The starting design is a 125-residue nanobody, modelled with all three of its binding loops against a helix-turn-helix DNA binding domain protein. Every structure and outcome here comes from a computer prediction, and none has been measured in the lab.

The target's sequence is: MTTITARPLHVIADEIKRDWAKPYYGAVPYLDAMAALGDIDERYGCDSAESIVLHFLANSGTWRGAVARRIKKELTEILG

The nanobody starts as: EVQLVESGGGVVQPGGSLRLSCAASGFDFRYSGLYWYRQAAGIERELIASITYRGRTNYVDSVKGRFTISRDNSENTMYLQMNSLRAEDTGLYYCAKEGPPPSLRPSDAEGFLYWGQGTLVTVSS

In silico complex, binder last:
């Protein structure tokens, strides 16, 4: 249980890939970038992890279900 | 596909007001930063206002106190309320959406944005 710290982004990305077997093409680059990240304070090249997560969420509208709802809530909480 | 459609432009007298709208589709509006740009004849487009996904706003000095950017996530619409209009506010007004971040796009060093087609605002007596 992670009551005071978030799961690493790469752990979350692995779960997303397991649940969303055929991710929307527009989300794939962001999902792949998340798999290279840990903390929300990290950077992916010149971009913040926050920006990467926001772009994933913006392109995740066709990903539905109980796992999707839980993880989208988790990511929104990580973004603060 | 991302679509942005501006409306609300028109002819108005100096000191008047207009409200521009930008209807958006093709992405989850809640998670995107949004912008208003304007372009006067013979000048490059200039950013005039921005709003983050959380609703925080920023303005260039020339419009502060006169223009208000806002968003309605339930309507997938961004607005620009323009008050105390001046002749120099005349131009083509574009809404824009942030594009892919620099690390994840093949484009040049300038930011990649999605654009609407624009709505014309003319301030004249």

Residues are numbered sequentially along each chain, without an antibody numbering scheme. In the nanobody's first loop, CDR1, Asp28 and Tyr31 rest on a target helix around Leu57 and Ala58. In CDR2, Tyr53 lies against the target's Leu54, while Arg54 hydrogen bonds to the backbone at the target's C terminus. CDR3 spreads from Gly99 to Leu104 across the target's His55, Tyr30 and the loop running from Tyr44 to Asp47.

The first design makes four swaps: Tyr53 to Leu, Pro100 to Val, Pro101 to Tyr and Ser103 to Tyr. It ranks worse than the start, and the nanobody can no longer be placed reliably on the target. Originally, Pro101 sits against the target's Tyr30, Asp47 and His55, and Ser103 hydrogen bonds to its Tyr44, Cys46 and Asp47. Tyrosines may be too bulky for such close quarters, though no single swap can be blamed.

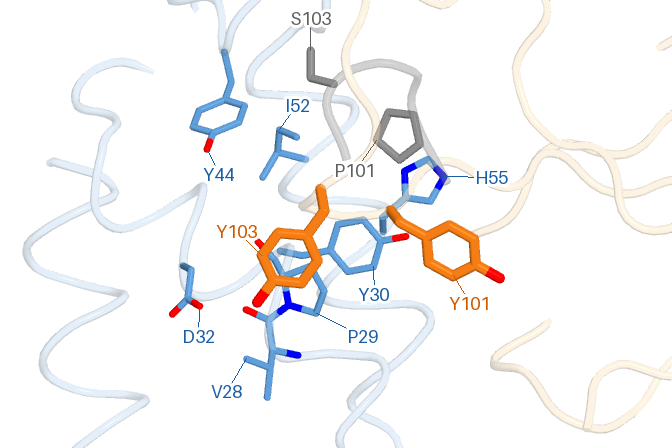
Pro101 to Tyr and Ser103 to Tyr, laid onto the earlier pose, with old side chains in gray, new ones in orange and target residues, including Tyr30, Tyr44 and His55, in blue. Throughout, dashed lines are the polar contacts of just the one model drawn; some don't hold up in repeat predictions, and the text doesn't count them.

Swapping Phe27 to Gln, in CDR1 of the starting design, is predicted to impair binding. The phenylalanine only grazes the target's Ala58, and the variant has no trustworthy pose, so the contacts do not explain the drop.

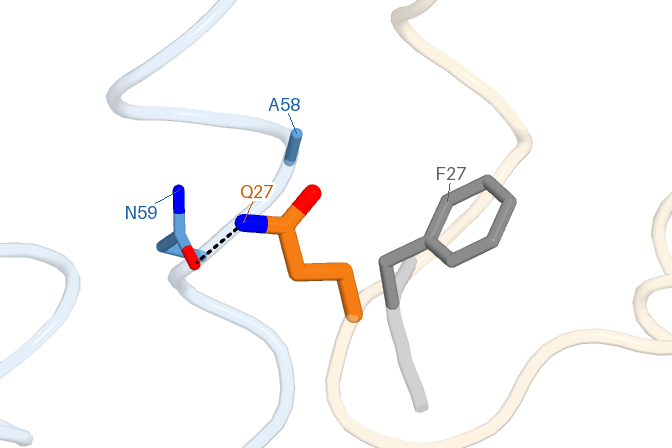
Phe27 to Gln, beside the target's Ala58 and Asn59.

Further along CDR1, Ser32 to Leu ranks better. Serine scarcely reaches the target's Ala58, whereas leucine rests on both Ala58 and His55, and the nanobody's Tyr53 gains contact with the target's Leu79. His55 and Ala58 are about a helical turn apart, and a medium-sized hydrophobic side chain plausibly fills the space between them. This becomes the best design so far.

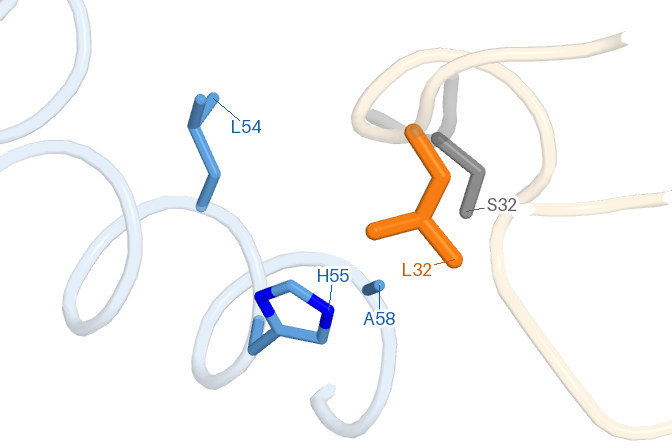
Ser32 to Leu, with the target's Leu54, His55 and Ala58.

Adding Phe29 to Val is predicted to be advantageous, and this swap is carried forward too. Neither side chain makes lasting contact with the target, and the nanobody's Leu104 even loses a contact with the target's Ile52. The smaller residue may change how CDR1 settles, but the interface offers no direct explanation.

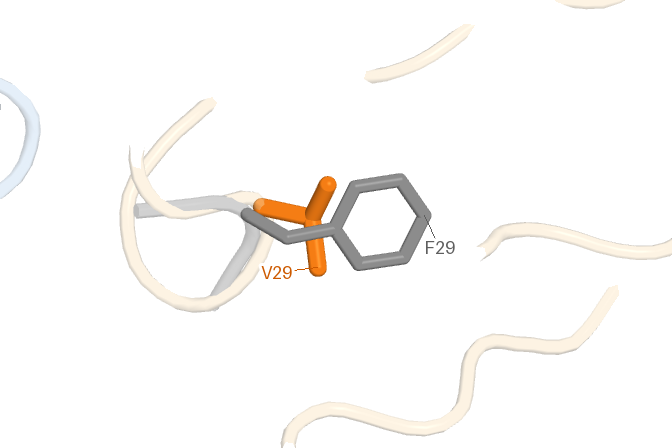
Phe29 to Val, with no target residue close enough to be drawn.

The next design swaps Asp28 to Phe and ranks worse than the best design so far. Both residues lean on the target's Ala58 and share a backbone-to-backbone hydrogen bond with it. The ring also reaches the target's Gly61, and the nanobody's Arg54 gains a hydrogen bond to the target's Gly80, but Tyr53 in CDR2 loses the target's Leu79. A shift in how the nanobody sits may outweigh the added contacts. Asp28 stays.

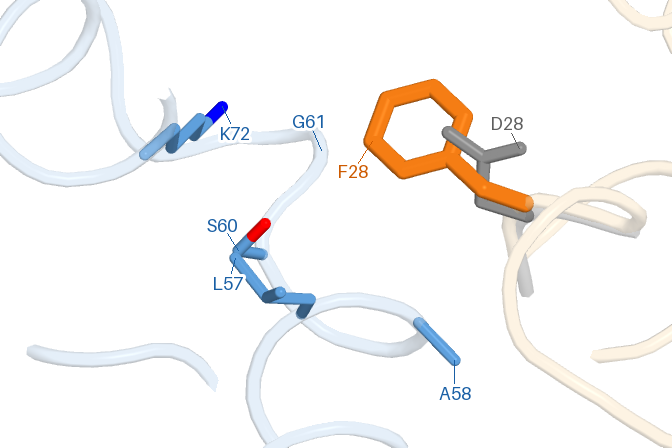
Asp28 to Phe, near the target's Leu57, Ala58 and Gly61.

Four swaps then arrive together: Tyr31 to Gly, Leu32 to Val, Tyr53 to Ala and Arg54 to Gly. The result ranks far worse and has no dependable pose. The original Tyr31, Leu32 and Tyr53 together cover the target's Leu54, His55, Leu57, Ala58 and Leu79, while Arg54 forms a salt bridge with the target's Glu50 and a hydrogen bond to its Leu79 backbone. Shrinking all four probably uncovers much of this largely hydrophobic patch, and it removes the charge pair as well.

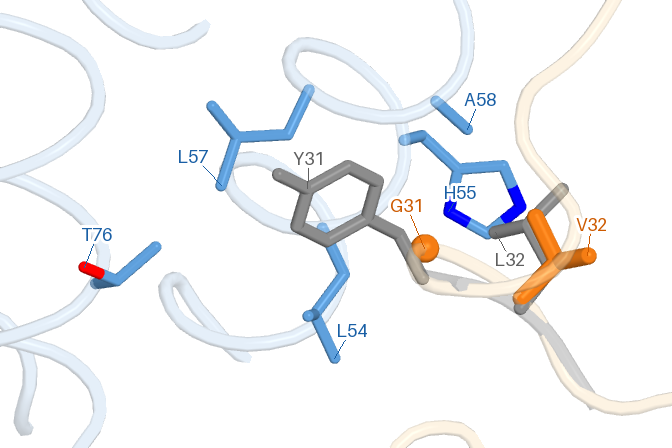
Tyr31 to Gly and Leu32 to Val, laid onto the earlier pose by the target's Leu54, His55, Leu57 and Ala58.

Tyr31 to Trp, on its own, is predicted to be damaging. The larger ring keeps tyrosine's contacts with the target's Leu54, Leu57 and Ala58 and extends to its Thr76 and Leu79. In CDR2, Arg54 gains a hydrogen bond to the target's Gly80, but Tyr53 gives up Leu79. Tryptophan may simply be taking surface that a neighbour already covers well.

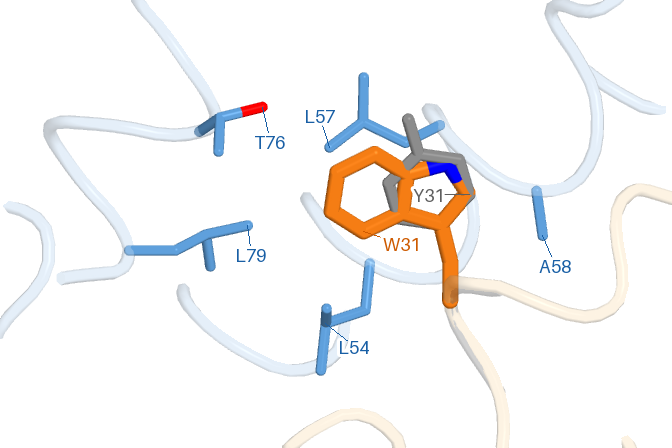
Tyr31 to Trp, among the target's Leu54, Leu57, Ala58, Thr76 and Leu79.

With Asp28 to Arg, the design ranks worse. Arginine preserves the backbone hydrogen bond and packing at the target's Ala58. Meanwhile CDR2 rearranges: Tyr53 trades the target's Leu79 for packing and a hydrogen bond at its Glu50, and Arg54 bonds to its Gly80 backbone. Either the reversed charge or the lost hydrophobic contact could be responsible.

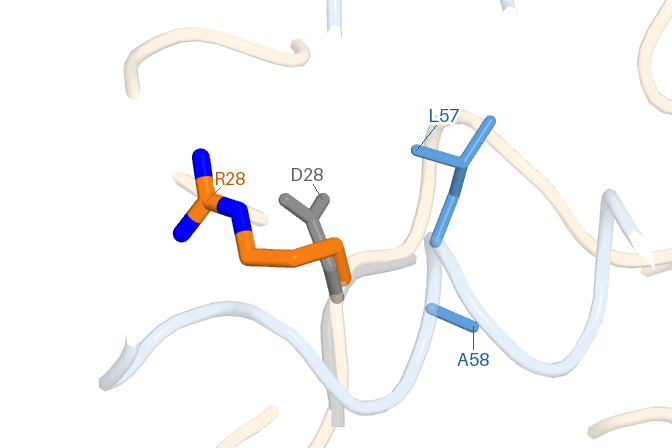
Asp28 to Arg, next to the target's Leu57 and Ala58.

Over in CDR3, Leu104 to Ser is predicted to impair binding severely. Leucine lies against the target's Tyr30 and Tyr44, and serine keeps only Tyr30. These aromatic rings offer a broad nonpolar surface, which a short, polar side chain is probably ill suited to cover.

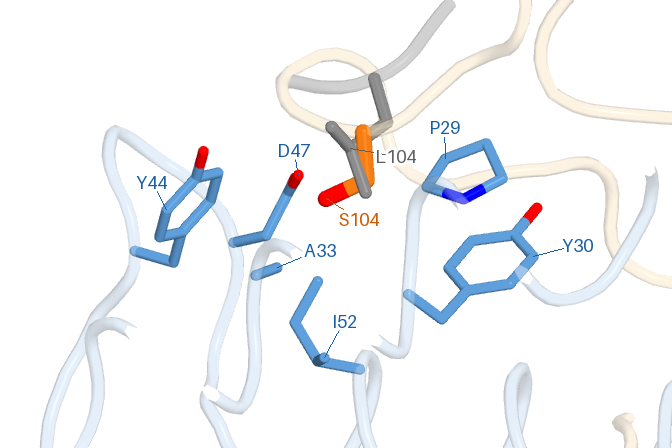
Leu104 to Ser, with target residues including Tyr30, Tyr44 and Ile52.

Another design combines Glu98 to Tyr, Gly99 to Asn, Pro100 to Val and Pro102 to His. It ranks far worse, and its placement on the target is uncertain. Before the swaps, Glu98 rests on the target's His55, the Gly99 backbone hydrogen bonds to that same histidine, and Pro102 touches the target's Cys46. Glycine allows unusual backbone angles and proline restricts them, so replacing them may reshape CDR3, although the individual effects cannot be separated.

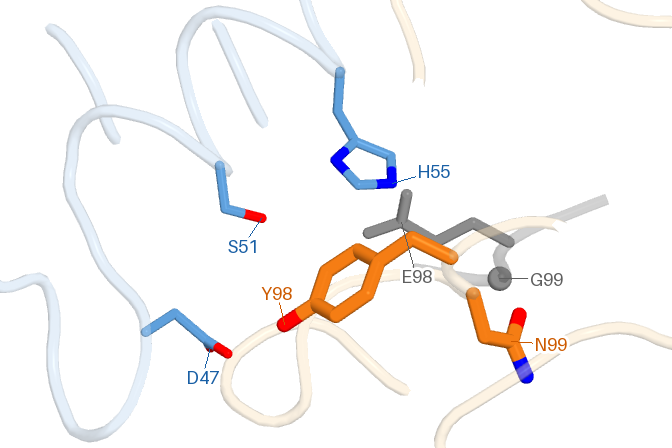
Glu98 to Tyr and Gly99 to Asn, near the target's Asp47, Ser51 and His55.

Changing Leu32 to Ser restores the starting residue and is predicted to be highly damaging. Serine loses the target's His55 and only brushes its Ala58, and the nanobody's Glu98 also comes away from His55. A new contact between the nanobody's Tyr31 and the target's Thr76 does not compensate. This supports the idea that leucine fills a gap against the helix, and Leu32 stays.

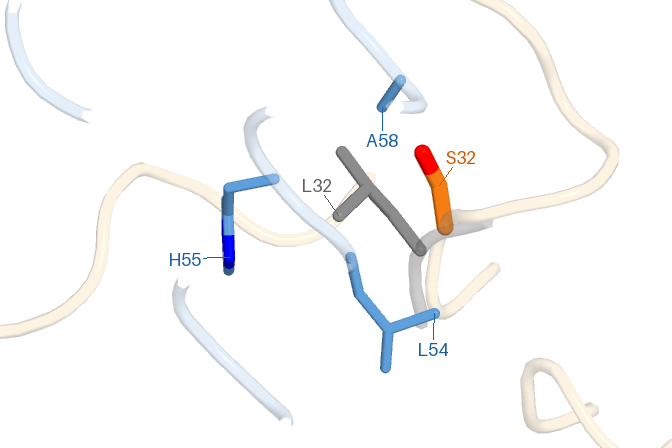
Leu32 to Ser, facing the target's Leu54, His55 and Ala58.

Pro100 to Gly ranks worse. Either residue makes only glancing contact with the target's Tyr30 and His55. The neighbours in CDR3 actually gain contacts, Pro101 with the target's Ile52 and Leu104 with its Ala33 and Ile52, so lost packing is not the explanation. Proline may help by keeping the loop stiff.

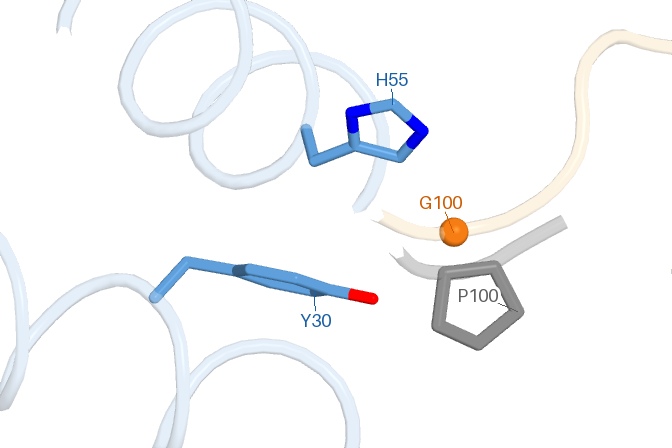
Pro100 to Gly, beside the target's Tyr30 and His55.

Swapping Asp28 to Gly gives a design that ranks far worse. The backbone hydrogen bond to the target's Ala58 survives, but the packing against that residue disappears with the side chain, and glycine may also loosen CDR1. Since Phe and Arg keep this bond and rank lower too, aspartate seems to contribute something beyond its backbone.

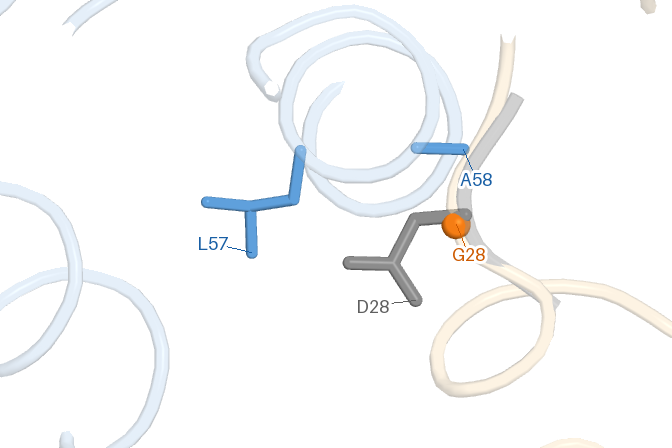
Asp28 to Gly, with the target's Leu57 and Ala58.

Phe27 to Gln comes up again, now in a design carrying Val29 and Leu32, and is predicted to improve binding. Where phenylalanine just skims the target's Ala58, glutamine's amide hydrogen bonds to its Asn59. The nanobody's Leu104 also picks up the target's Pro29. The same swap ranks worse in the starting design, which suggests that the other CDR1 changes position the loop so that glutamine can find a partner. This is now the best design so far.

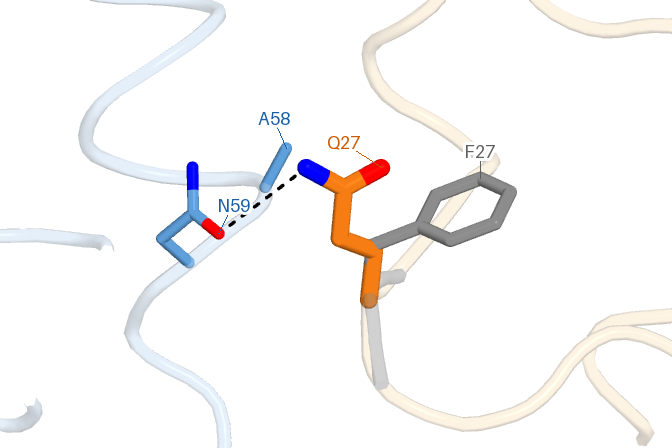
Phe27 to Gln, shown with the target's Ala58 and Asn59.

On that background come Arg56 to Lys, Pro102 to Arg, Leu104 to Phe and Phe112 to Ala. The combination ranks better, and all four are kept. Phe104 retains leucine's contacts with the target's Pro29, Tyr30 and Tyr44 and adds its Ala33 and Ile52, as might be expected of a broad ring on a nonpolar surface. Arg102 still rests on the target's Cys46, and its backbone now hydrogen bonds to the target's Asp47, plausibly through the amide hydrogen that proline lacks. Next door, Ser103 loses its bond to the Cys46 backbone. Binder positions 56 and 112 have no persistent target contact before or after. The changes at 102 and 104 are the easiest to rationalize, but the credit belongs to the set.

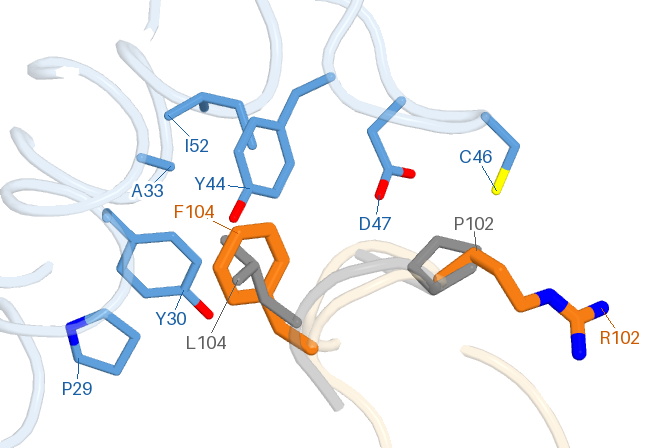
Leu104 to Phe and Pro102 to Arg, among the target's Pro29, Tyr30, Ala33, Tyr44, Cys46, Asp47 and Ile52.

Leu32 to Tyr ranks far worse than this new best design. Tyrosine touches the target's His55 and Ala58 just as leucine does, but nearby CDR1 residues let go: Gln27 loses its hydrogen bond to the target's Asn59, and Asp28 loses both its bond and its packing at Ala58. The ring is probably too large for the space and props the loop away from the helix.

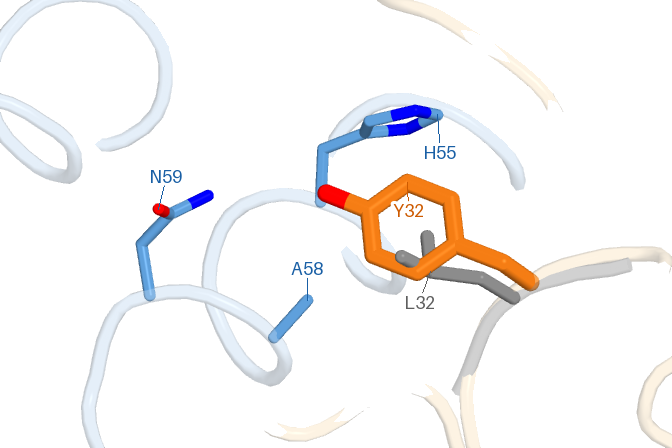
Leu32 to Tyr, near the target's His55, Ala58 and Asn59.

Swapping Tyr31 to Met is predicted to impair binding greatly. Methionine meets the same target residues, Leu54, Leu57 and Ala58, while the nanobody's Tyr53 loses the target's Leu79. The contacts only partly explain so large a drop. A flat, rigid ring may fit this surface and support CDR2 better than a flexible chain does.

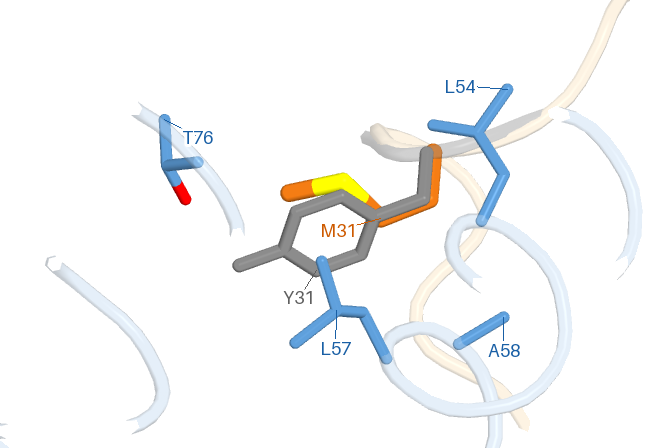
Tyr31 to Met, with the target's Leu54, Leu57, Ala58 and Thr76.

The best design overall therefore carries Phe27 to Gln, Phe29 to Val, Ser32 to Leu, Arg56 to Lys, Pro102 to Arg, Leu104 to Phe and Phe112 to Ala. It ranks far better than the start, and its interface is predicted with confidence.

Its sequence is: EVQLVESGGGVVQPGGSLRLSCAASGQDVRYLGLYWYRQAAGIERELIASITYRGKTNYVDSVKGRFTISRDNSENTMYLQMNSLRAEDTGLYYCAKEGPPRSFRPSDAEGALYWGQGTLVTVSS

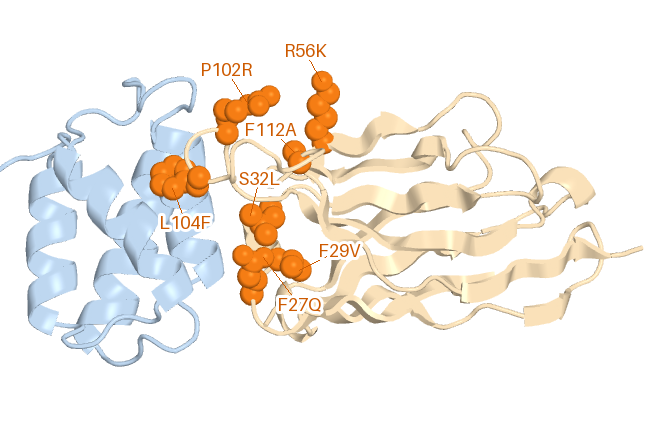
The whole final complex, with the target in pale blue, the nanobody in pale orange and the side chains that differ from the start as orange spheres.

Against this target, the predictions favor a binder that covers two largely hydrophobic patches with side chains of well-matched size. On the target's helix from Leu54 to Ala58 and the nearby Leu79, that means the binder's Tyr31, Leu32 and Tyr53. Tyrosine is preferred to Trp or Met at 31, and leucine to the smaller Ser or larger Tyr at 32. On the patch around the target's Tyr30 and Tyr44, they favor a large nonpolar residue at binder position 104, with Phe in the best combination and Ser strongly disfavored.

Polar contacts border these patches. The favored binder has Asp28 at the target's Ala58, Arg54 at its Glu50, Gly99 at its His55, and Ser103 and the backbone of residue 102 at its Asp47. Gln27 adds a bond to the target's Asn59, but is favored only in the design that already has Val29 and Leu32. The predictions argue against glycine at binder positions 28 and 100, bulky residues at 28, and wholesale replacement of the glycine and prolines in CDR3. They also caution against adding contacts for their own sake, since a larger side chain can touch more of this target while costing a neighbour its hold.